Substitutions in a minibinder against the Pantoea phage repressor CI

The starting design is a 63-residue minibinder with two helices, modelled against the phage repressor protein CI from Pantoea, or possibly one domain of it.

Target sequence: MKIKEYTFEATEILDRVCETYGFHQKAQLAEYFKISPSSLSNRYMRGTISYDFAAICALETGANLQWLLLGEGEKFSTEQPKSEDKTFDLFTLSENRLSEKSQLRISVGFFAKQPSNGFAVRFSGDLYFIDKDAKISDGSWLIGIDDSISIRKLTKLPGNKIHVSGGAVDFECTPDDLEIMGRVVGIYSEMDQ

Starting binder sequence: NKEKEEQLEILAFVIEKLKEELKEVIKEYKEAGEPDKELEEEIRQLKIVLMLVEEQYRRLRRQ

Predicted starting complex, target first:
Amino acid sequence: MKIKEYTFEATEILDRVCETYGFHQKAQLAEYFKISPSSLSNRYMRGTISYDFAAICALETGANLQWLLLGEGEKFSTEQPKSEDKTFDLFTLSENRLSEKSQLRISVGFFAKQPSNGFAVRFSGDLYFIDKDAKISDGSWLIGIDDSISIRKLTKLPGNKIHVSGGAVDFECTPDDLEIMGRVVGIYSEMDQ
Amino acid sequence: NKEKEEQLEILAFVIEKLKEELKEVIKEYKEAGEPDKELEEEIRQLKIVLMLVEEQYRRLRRQ
């Protein structure tokens, strides 16, 4: 389809914008965009194509600009607008060692809460995101025990002790017994591969 | 692919139309000969929207 050959319907575009914002009256639309009621009425009467309103609506709500302008396709897609990418160092964890440093680029919108200082570890086909600045708390952690690196579950205990699980044998230790490398803040797994 | 190409075409078209509208509003503002607060606000809004849509276009093209 060539967009330049399309005959736009000014009133339909404005109506879809109102629908998307949940407006039931034209006065709401004028107030929202901070224009006079007469300016809005002129758009309706003269058939002025509101490219600006459609563009703003798409940016603010995630509605598809094609749907707003043409009434074609889905009103919302499953794909979010891209945000600024972030690059993470990526390592492979195998045989209790980190190796194969590379880089992983991910959209900031990928995270519900982005780690402030993090890296990624591929382990057993899954991708683990590690926050290096996390304070010791209950959860899954990347740790070193002597020269052996692994992902373990840590639980804080009274007396500055830590219960460590996820290996062949559970044990208790102090934080000084472990090389704390970071907290697991996200795990991404592919299904059915 | 076809969906991405259609989205880029629509964004480019809208950018072109917003640029045309901005030029017309700026011309009208200059020809008025005195301050017009409504035209000043329209110019500001168009510049912001144009900047945001252009950024969306660049992000989509880089994918």

The binder's first helix makes most of the contacts. Its E9 rests on target I3 and hydrogen-bonds to that residue's backbone, I10 lies against target L65 and Q66, and V14 meets L65. Binder F13 sits among target I3, K4, F8 and Y51. Binder K17 and L18 also lean on Y51, with L18 reaching target D52, whose negative charge lies near that of binder E21. From the second helix, V49 meets target I56 and L52 meets target L59.

All structures and outcomes here come from computational predictions assessed at the interface, and none is measured. Every substitution is in the binder. Each candidate is built from and compared with the incumbent, the best design so far.

1. Problem: What is the expected effect of L18R+Q63Y on binding? Solution: It is expected to diminish binding greatly. In the incumbent, L18 of the first helix lies against target Y51 and D52, while Q63, at the binder's tail, has no lasting contact. The candidate yields no reliable pose, so its contacts cannot be read. Arginine might seem a good partner for D52, but it may be too long or too polar for the space leucine fills. This pair alone cannot show which substitution is responsible, and neither is kept.

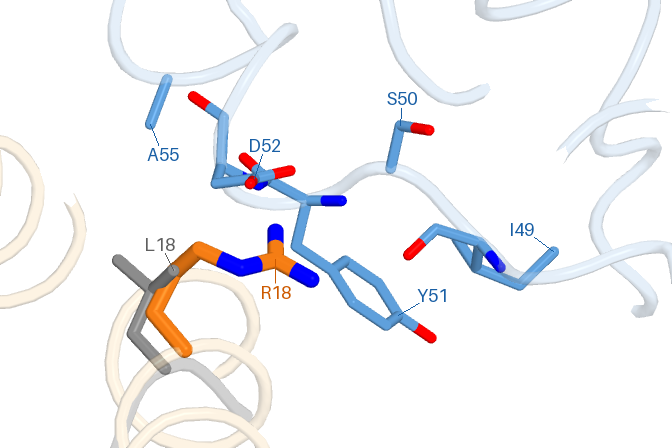
L18R is laid onto the earlier design's pose near target Y51 and D52, with the old side chain gray, the new one orange and the target's residues blue. Only one of the repeated predictions is pictured each time, with dashes for its possible hydrogen bonds; only those that persist from model to model count as bonds in the text.

2. Problem: Does L18W reduce the binder's affinity for the target? Solution: Yes, predicted affinity falls sharply. Leucine's fit against target Y51 and D52 again gives way to a model with no dependable placement, this time from a single substitution. Tryptophan is hydrophobic, so nonpolar character is apparently not enough. Both replacements tried are larger than leucine, which suggests that room is limited here. L18 stays.

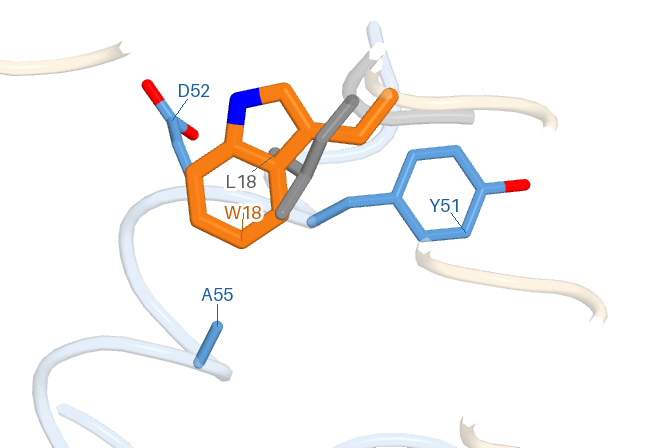
L18W is laid onto the earlier design's pose beside target Y51, D52 and A55.

3. Problem: Is E55R+Q56E likely to hurt the interaction with the target? Solution: No, it is predicted to help. Both positions are on the second helix. Residue 55 has no regular target contact as glutamate or arginine, while residue 56 goes from grazing target L59 to resting against it, presumably through the nonpolar stem of its side chain. Binder V14 also shifts from target L65 to Y51. A slightly different seating may explain the gain, but neither substitution can be credited alone. This candidate becomes the incumbent.

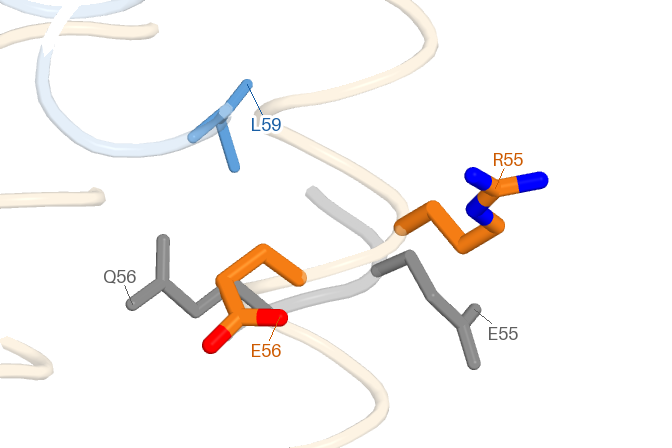
Q56E and E55R are shown with target L59.

4. Problem: If the Q45W variant were made, would it lose grip on the target? Solution: No, its predicted grip tightens greatly. Q45, on the second helix, only brushes target F33. W45 nestles against target F33, D52, F53 and I56, and forms a hydrogen bond to D52. Tryptophan seems well suited to this mixed patch: its broad rings can cover aromatic and aliphatic side chains while its ring NH serves a polar partner. The close approach of the like charges on binder E21 and target D52 also disappears, which may help. The new incumbent carries Q45W+E55R+Q56E.

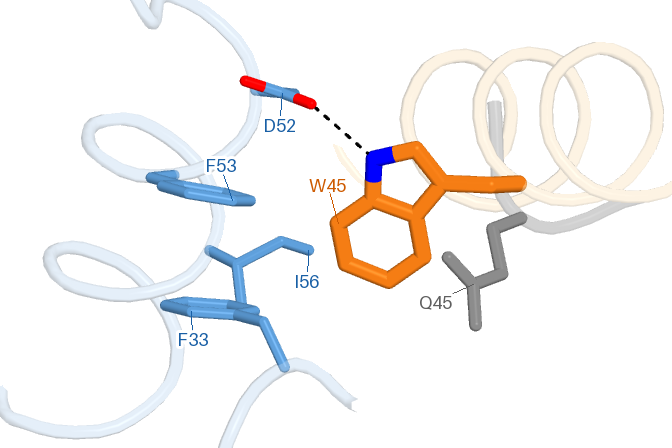
Q45W is shown with target F33, D52, F53 and I56.

5. Problem: Is binding lost with Q7K? Solution: No, predicted binding is preserved. Position 7, early in the first helix, skims target N64 as either glutamine or lysine. So light a contact with a neutral residue probably gives the added charge little to work with. The incumbent stands.

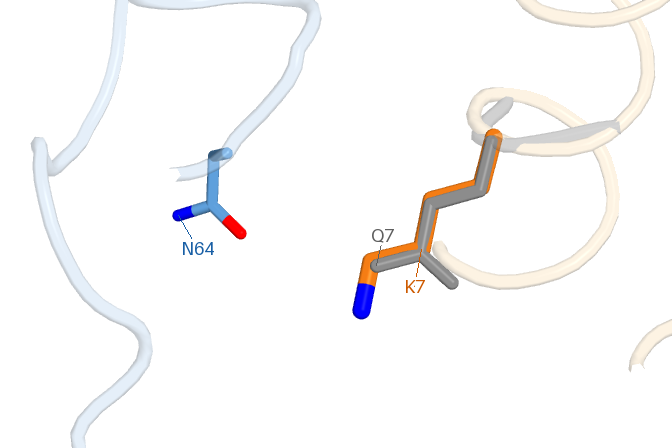
Q7K is shown with target N64.

6. Problem: How is E38H expected to affect binding? Solution: It is expected to have essentially no effect. Position 38 lies near the start of the second helix, and neither glutamate nor histidine holds a contact with the target. Removing a negative charge this far from the interface appears to matter little, and E38 stays.

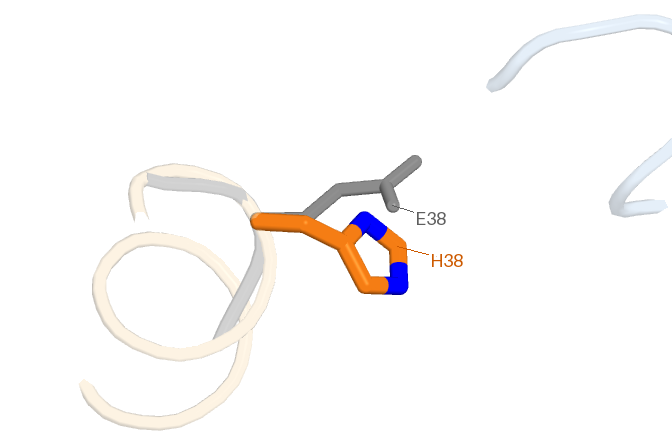
E38H is shown with the old binder laid onto the new pose and no target residue close enough to draw.

7. Problem: Does E40A+K47R lower affinity? Solution: No, computed affinity holds steady. These second-helix positions have no consistent target contact before or after. Alanine generally suits a helix and arginine retains lysine's positive charge, so the pair plausibly leaves the binding face undisturbed. Neither is carried forward.

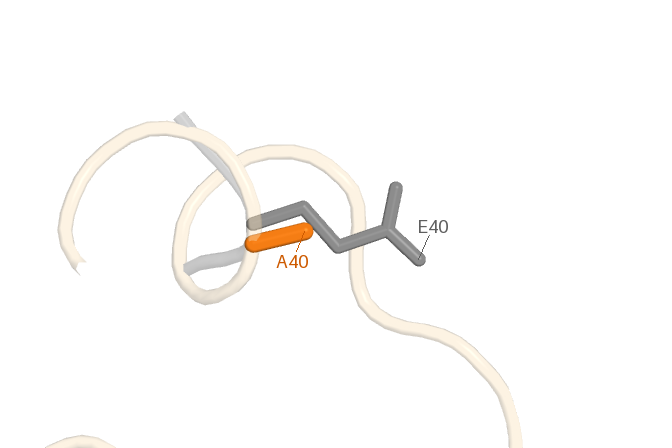
E40A is shown with no target residue near enough to draw.

8. Problem: Is E6I+I10M likely to harm the interaction? Solution: No, the modelled interaction stays about the same. On the first helix, E6 only glances off target Q66, whereas I6 settles against it. I10 contacts target M1, L65 and Q66; the longer, more flexible M10 gives up M1, keeps L65 and Q66, and reaches I3, L69 and L70. Binder L11 also closes in on L65. These wider contacts bring no predicted gain, and they do not reveal why. The incumbent is unchanged.

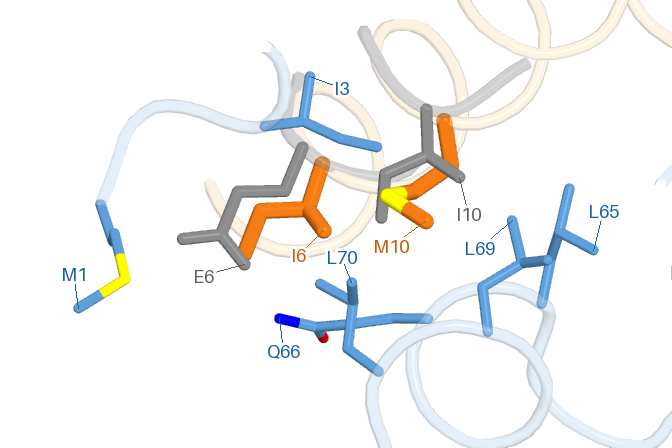
I10M and E6I are shown with target M1, I3, L65, Q66, L69 and L70.

9. Problem: Would an F13Y variant lose its hold on the target? Solution: No, its predicted hold is much the same. Tyrosine sits among target I3, K4, F8 and Y51 just as phenylalanine does. The shared aromatic ring probably does the work, with the added hydroxyl accommodated but forming no evident hydrogen bond to the target. F13 is retained.

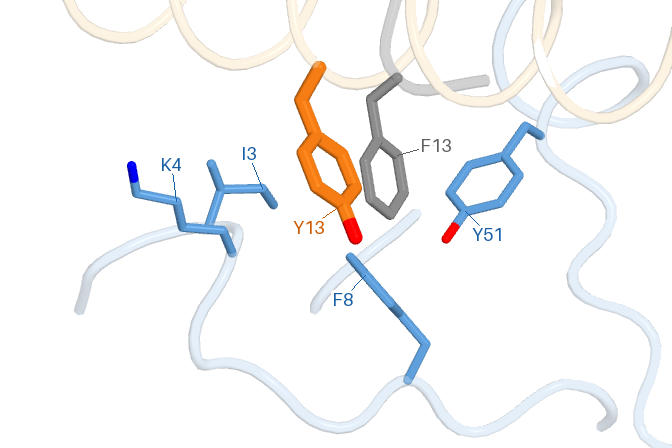
F13Y is shown with target I3, K4, F8 and Y51.

10. Problem: Is binding lost with K23A+I48M? Solution: No, it is preserved in the prediction. Position 23 on the first helix and position 48 on the second make no sustained target contact in either form. Although residue 48 is close in sequence to the contacting W45 and V49, neighbors in a helix point in different directions, which may explain the tolerance. Neither substitution is adopted.

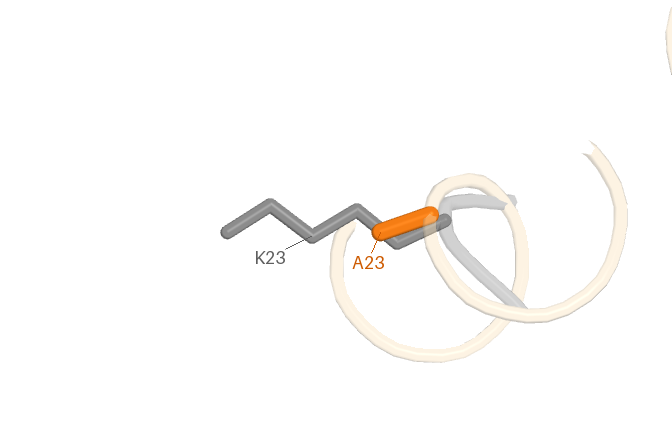
K23A is shown with no target residue within drawing range.

11. Problem: What effect should F13D+E56K have on binding? Solution: It is expected to weaken binding severely. Where F13 contacts target I3, K4, F8 and Y51, D13 keeps only I3, and binder E9 also slips off I3. K56 rests on target L59 as E56 does. Trading an aromatic ring for a short, charged side chain in largely hydrophobic surroundings is the likelier cause, though this candidate does not separate the two substitutions. The incumbent remains.

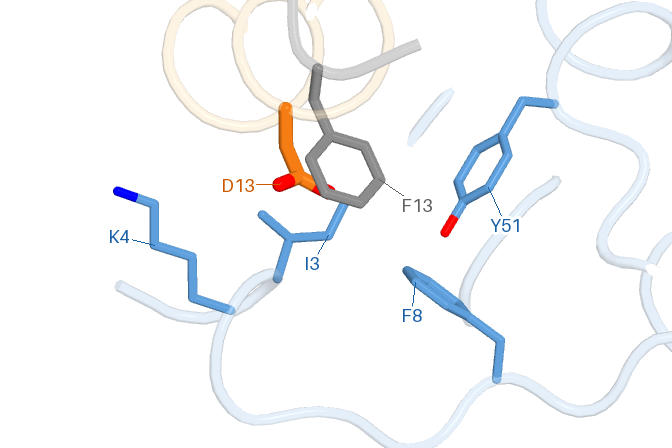
F13D is shown with target I3, K4, F8 and Y51.

12. Problem: Does K47R on its own reduce affinity? Solution: No, predicted affinity is steady. As in candidate 7, neither lysine nor arginine engages the target from this second-helix position. The charge-preserving swap appears neutral with or without E40A, and K47 stays.

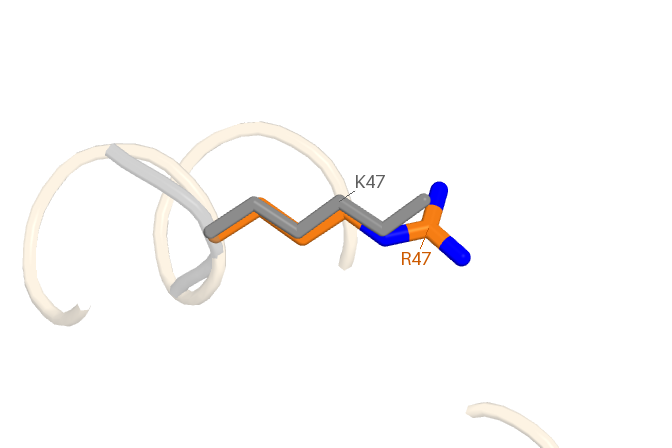
K47R is shown with no target residue close enough to include.

13. Problem: Is N1S+Q7K likely to hurt the interaction? Solution: No, the computed interaction hardly changes. The binder's first residue has no stable contact as asparagine or serine. K7 brushes target N64, as Q7 does, and now also S77. Such fleeting contacts at the rim seem to add little, in line with candidate 5. Neither substitution is kept.

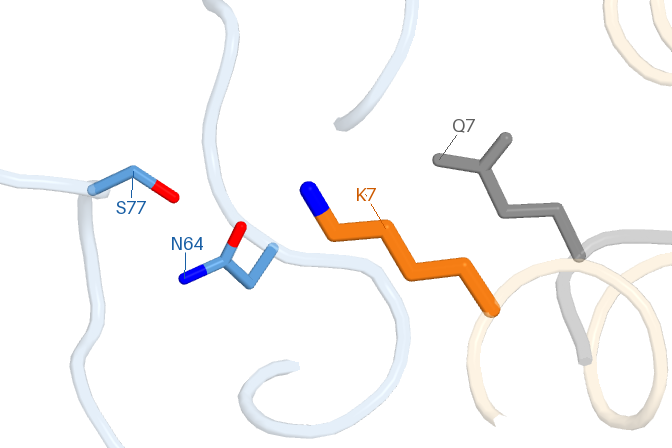
Q7K is shown with target N64 and S77.

14. Problem: Would E56K alone loosen the binder's grip? Solution: No, the modelled grip stays about the same. Lysine lies against target L59 just as glutamate does, so this contact seems indifferent to the sign of the charge. That points to F13D as the main source of the predicted loss in candidate 11, and makes negative charge at 56 an unlikely explanation for the gain in candidate 3. E56 remains.

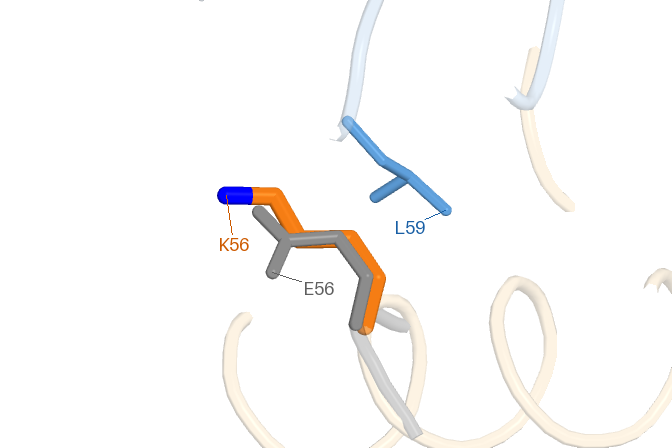
E56K is shown with target L59.

15. Problem: Is binding lost with E9I+K23A? Solution: No, binding is predicted to hold. E9 rests against target I3, whereas I9 only grazes it, and position 23 remains out of contact. A hydrophobic side chain near a hydrophobic partner need not fit more closely, and the looser contact carries no evident cost. The incumbent is retained.

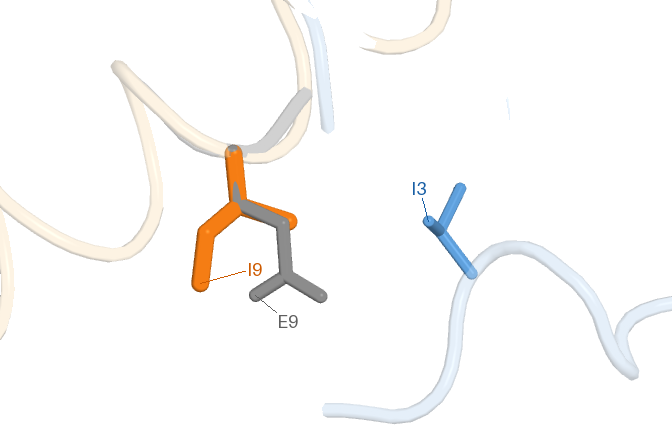
E9I is shown near target I3, with the old binder laid onto the new pose.

16. Problem: What is the expected effect of L11I+E56N? Solution: Binding is expected to stay about level. On the first helix, isoleucine touches target L65 as lightly as its isomer leucine does. On the second, the shorter, neutral N56 keeps the contact with target L59, again suggesting that no particular charge is needed there. Neither substitution is carried forward.

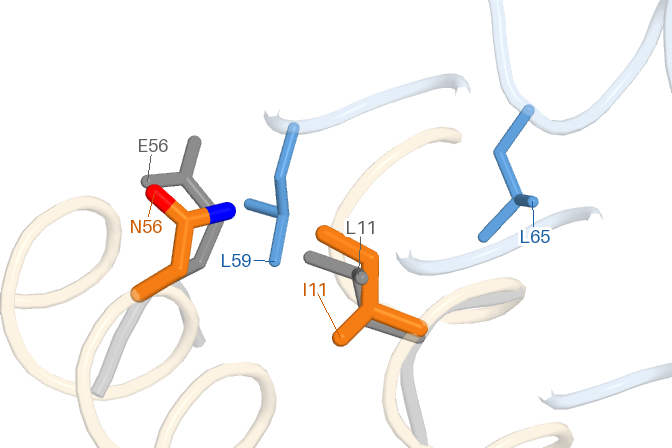
E56N and L11I are shown with target L59 and L65.

The best design overall is candidate 4, carrying Q45W+E55R+Q56E. It is predicted to bind far better than the starting design, and its interface is modelled with confidence.

Final binder sequence: NKEKEEQLEILAFVIEKLKEELKEVIKEYKEAGEPDKELEEEIRWLKIVLMLVEREYRRLRRQ

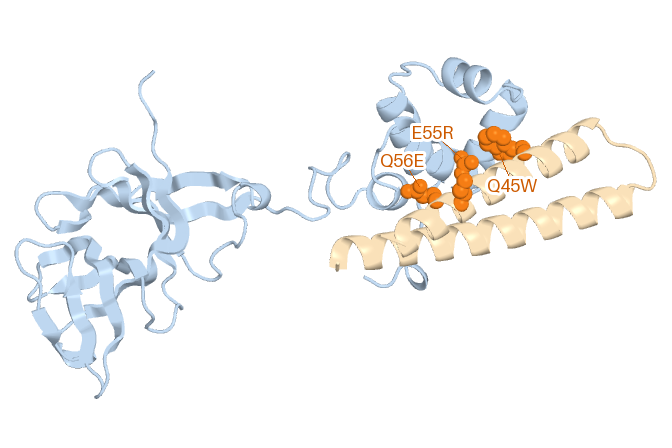
The whole final complex is shown with the target pale blue, the binder pale orange and the side chains that differ from the start as orange spheres.

For this target, the predictions favor a binder that covers hydrophobic patches with side chains of suitable size. They favor tryptophan at binder position 45, spanning target F33, F53 and I56 and hydrogen-bonding to D52. At position 13 they favor an aromatic ring, phenylalanine or tyrosine, among target I3, K4, F8 and Y51. At position 18 they favor keeping leucine against target Y51 and D52.

Around these, binder position 10 offers a nonpolar side chain to target L65 and Q66, with methionine tolerated alongside E6I. Binder V14 and K17 lean on target Y51, V49 meets target D52 and I56, and E3 hydrogen-bonds to target S77, though none of these is varied. Position 56 contacts target L59 as glutamate, lysine or asparagine, and its predicted benefit appears only in the pair E55R+Q56E.

The predictions argue against bulky replacements at 18 and a short, charged residue at 13. Apart from that pair, substitutions at the rim or away from the target bring no predicted gain, and a wider set of contacts does not by itself mean a better design.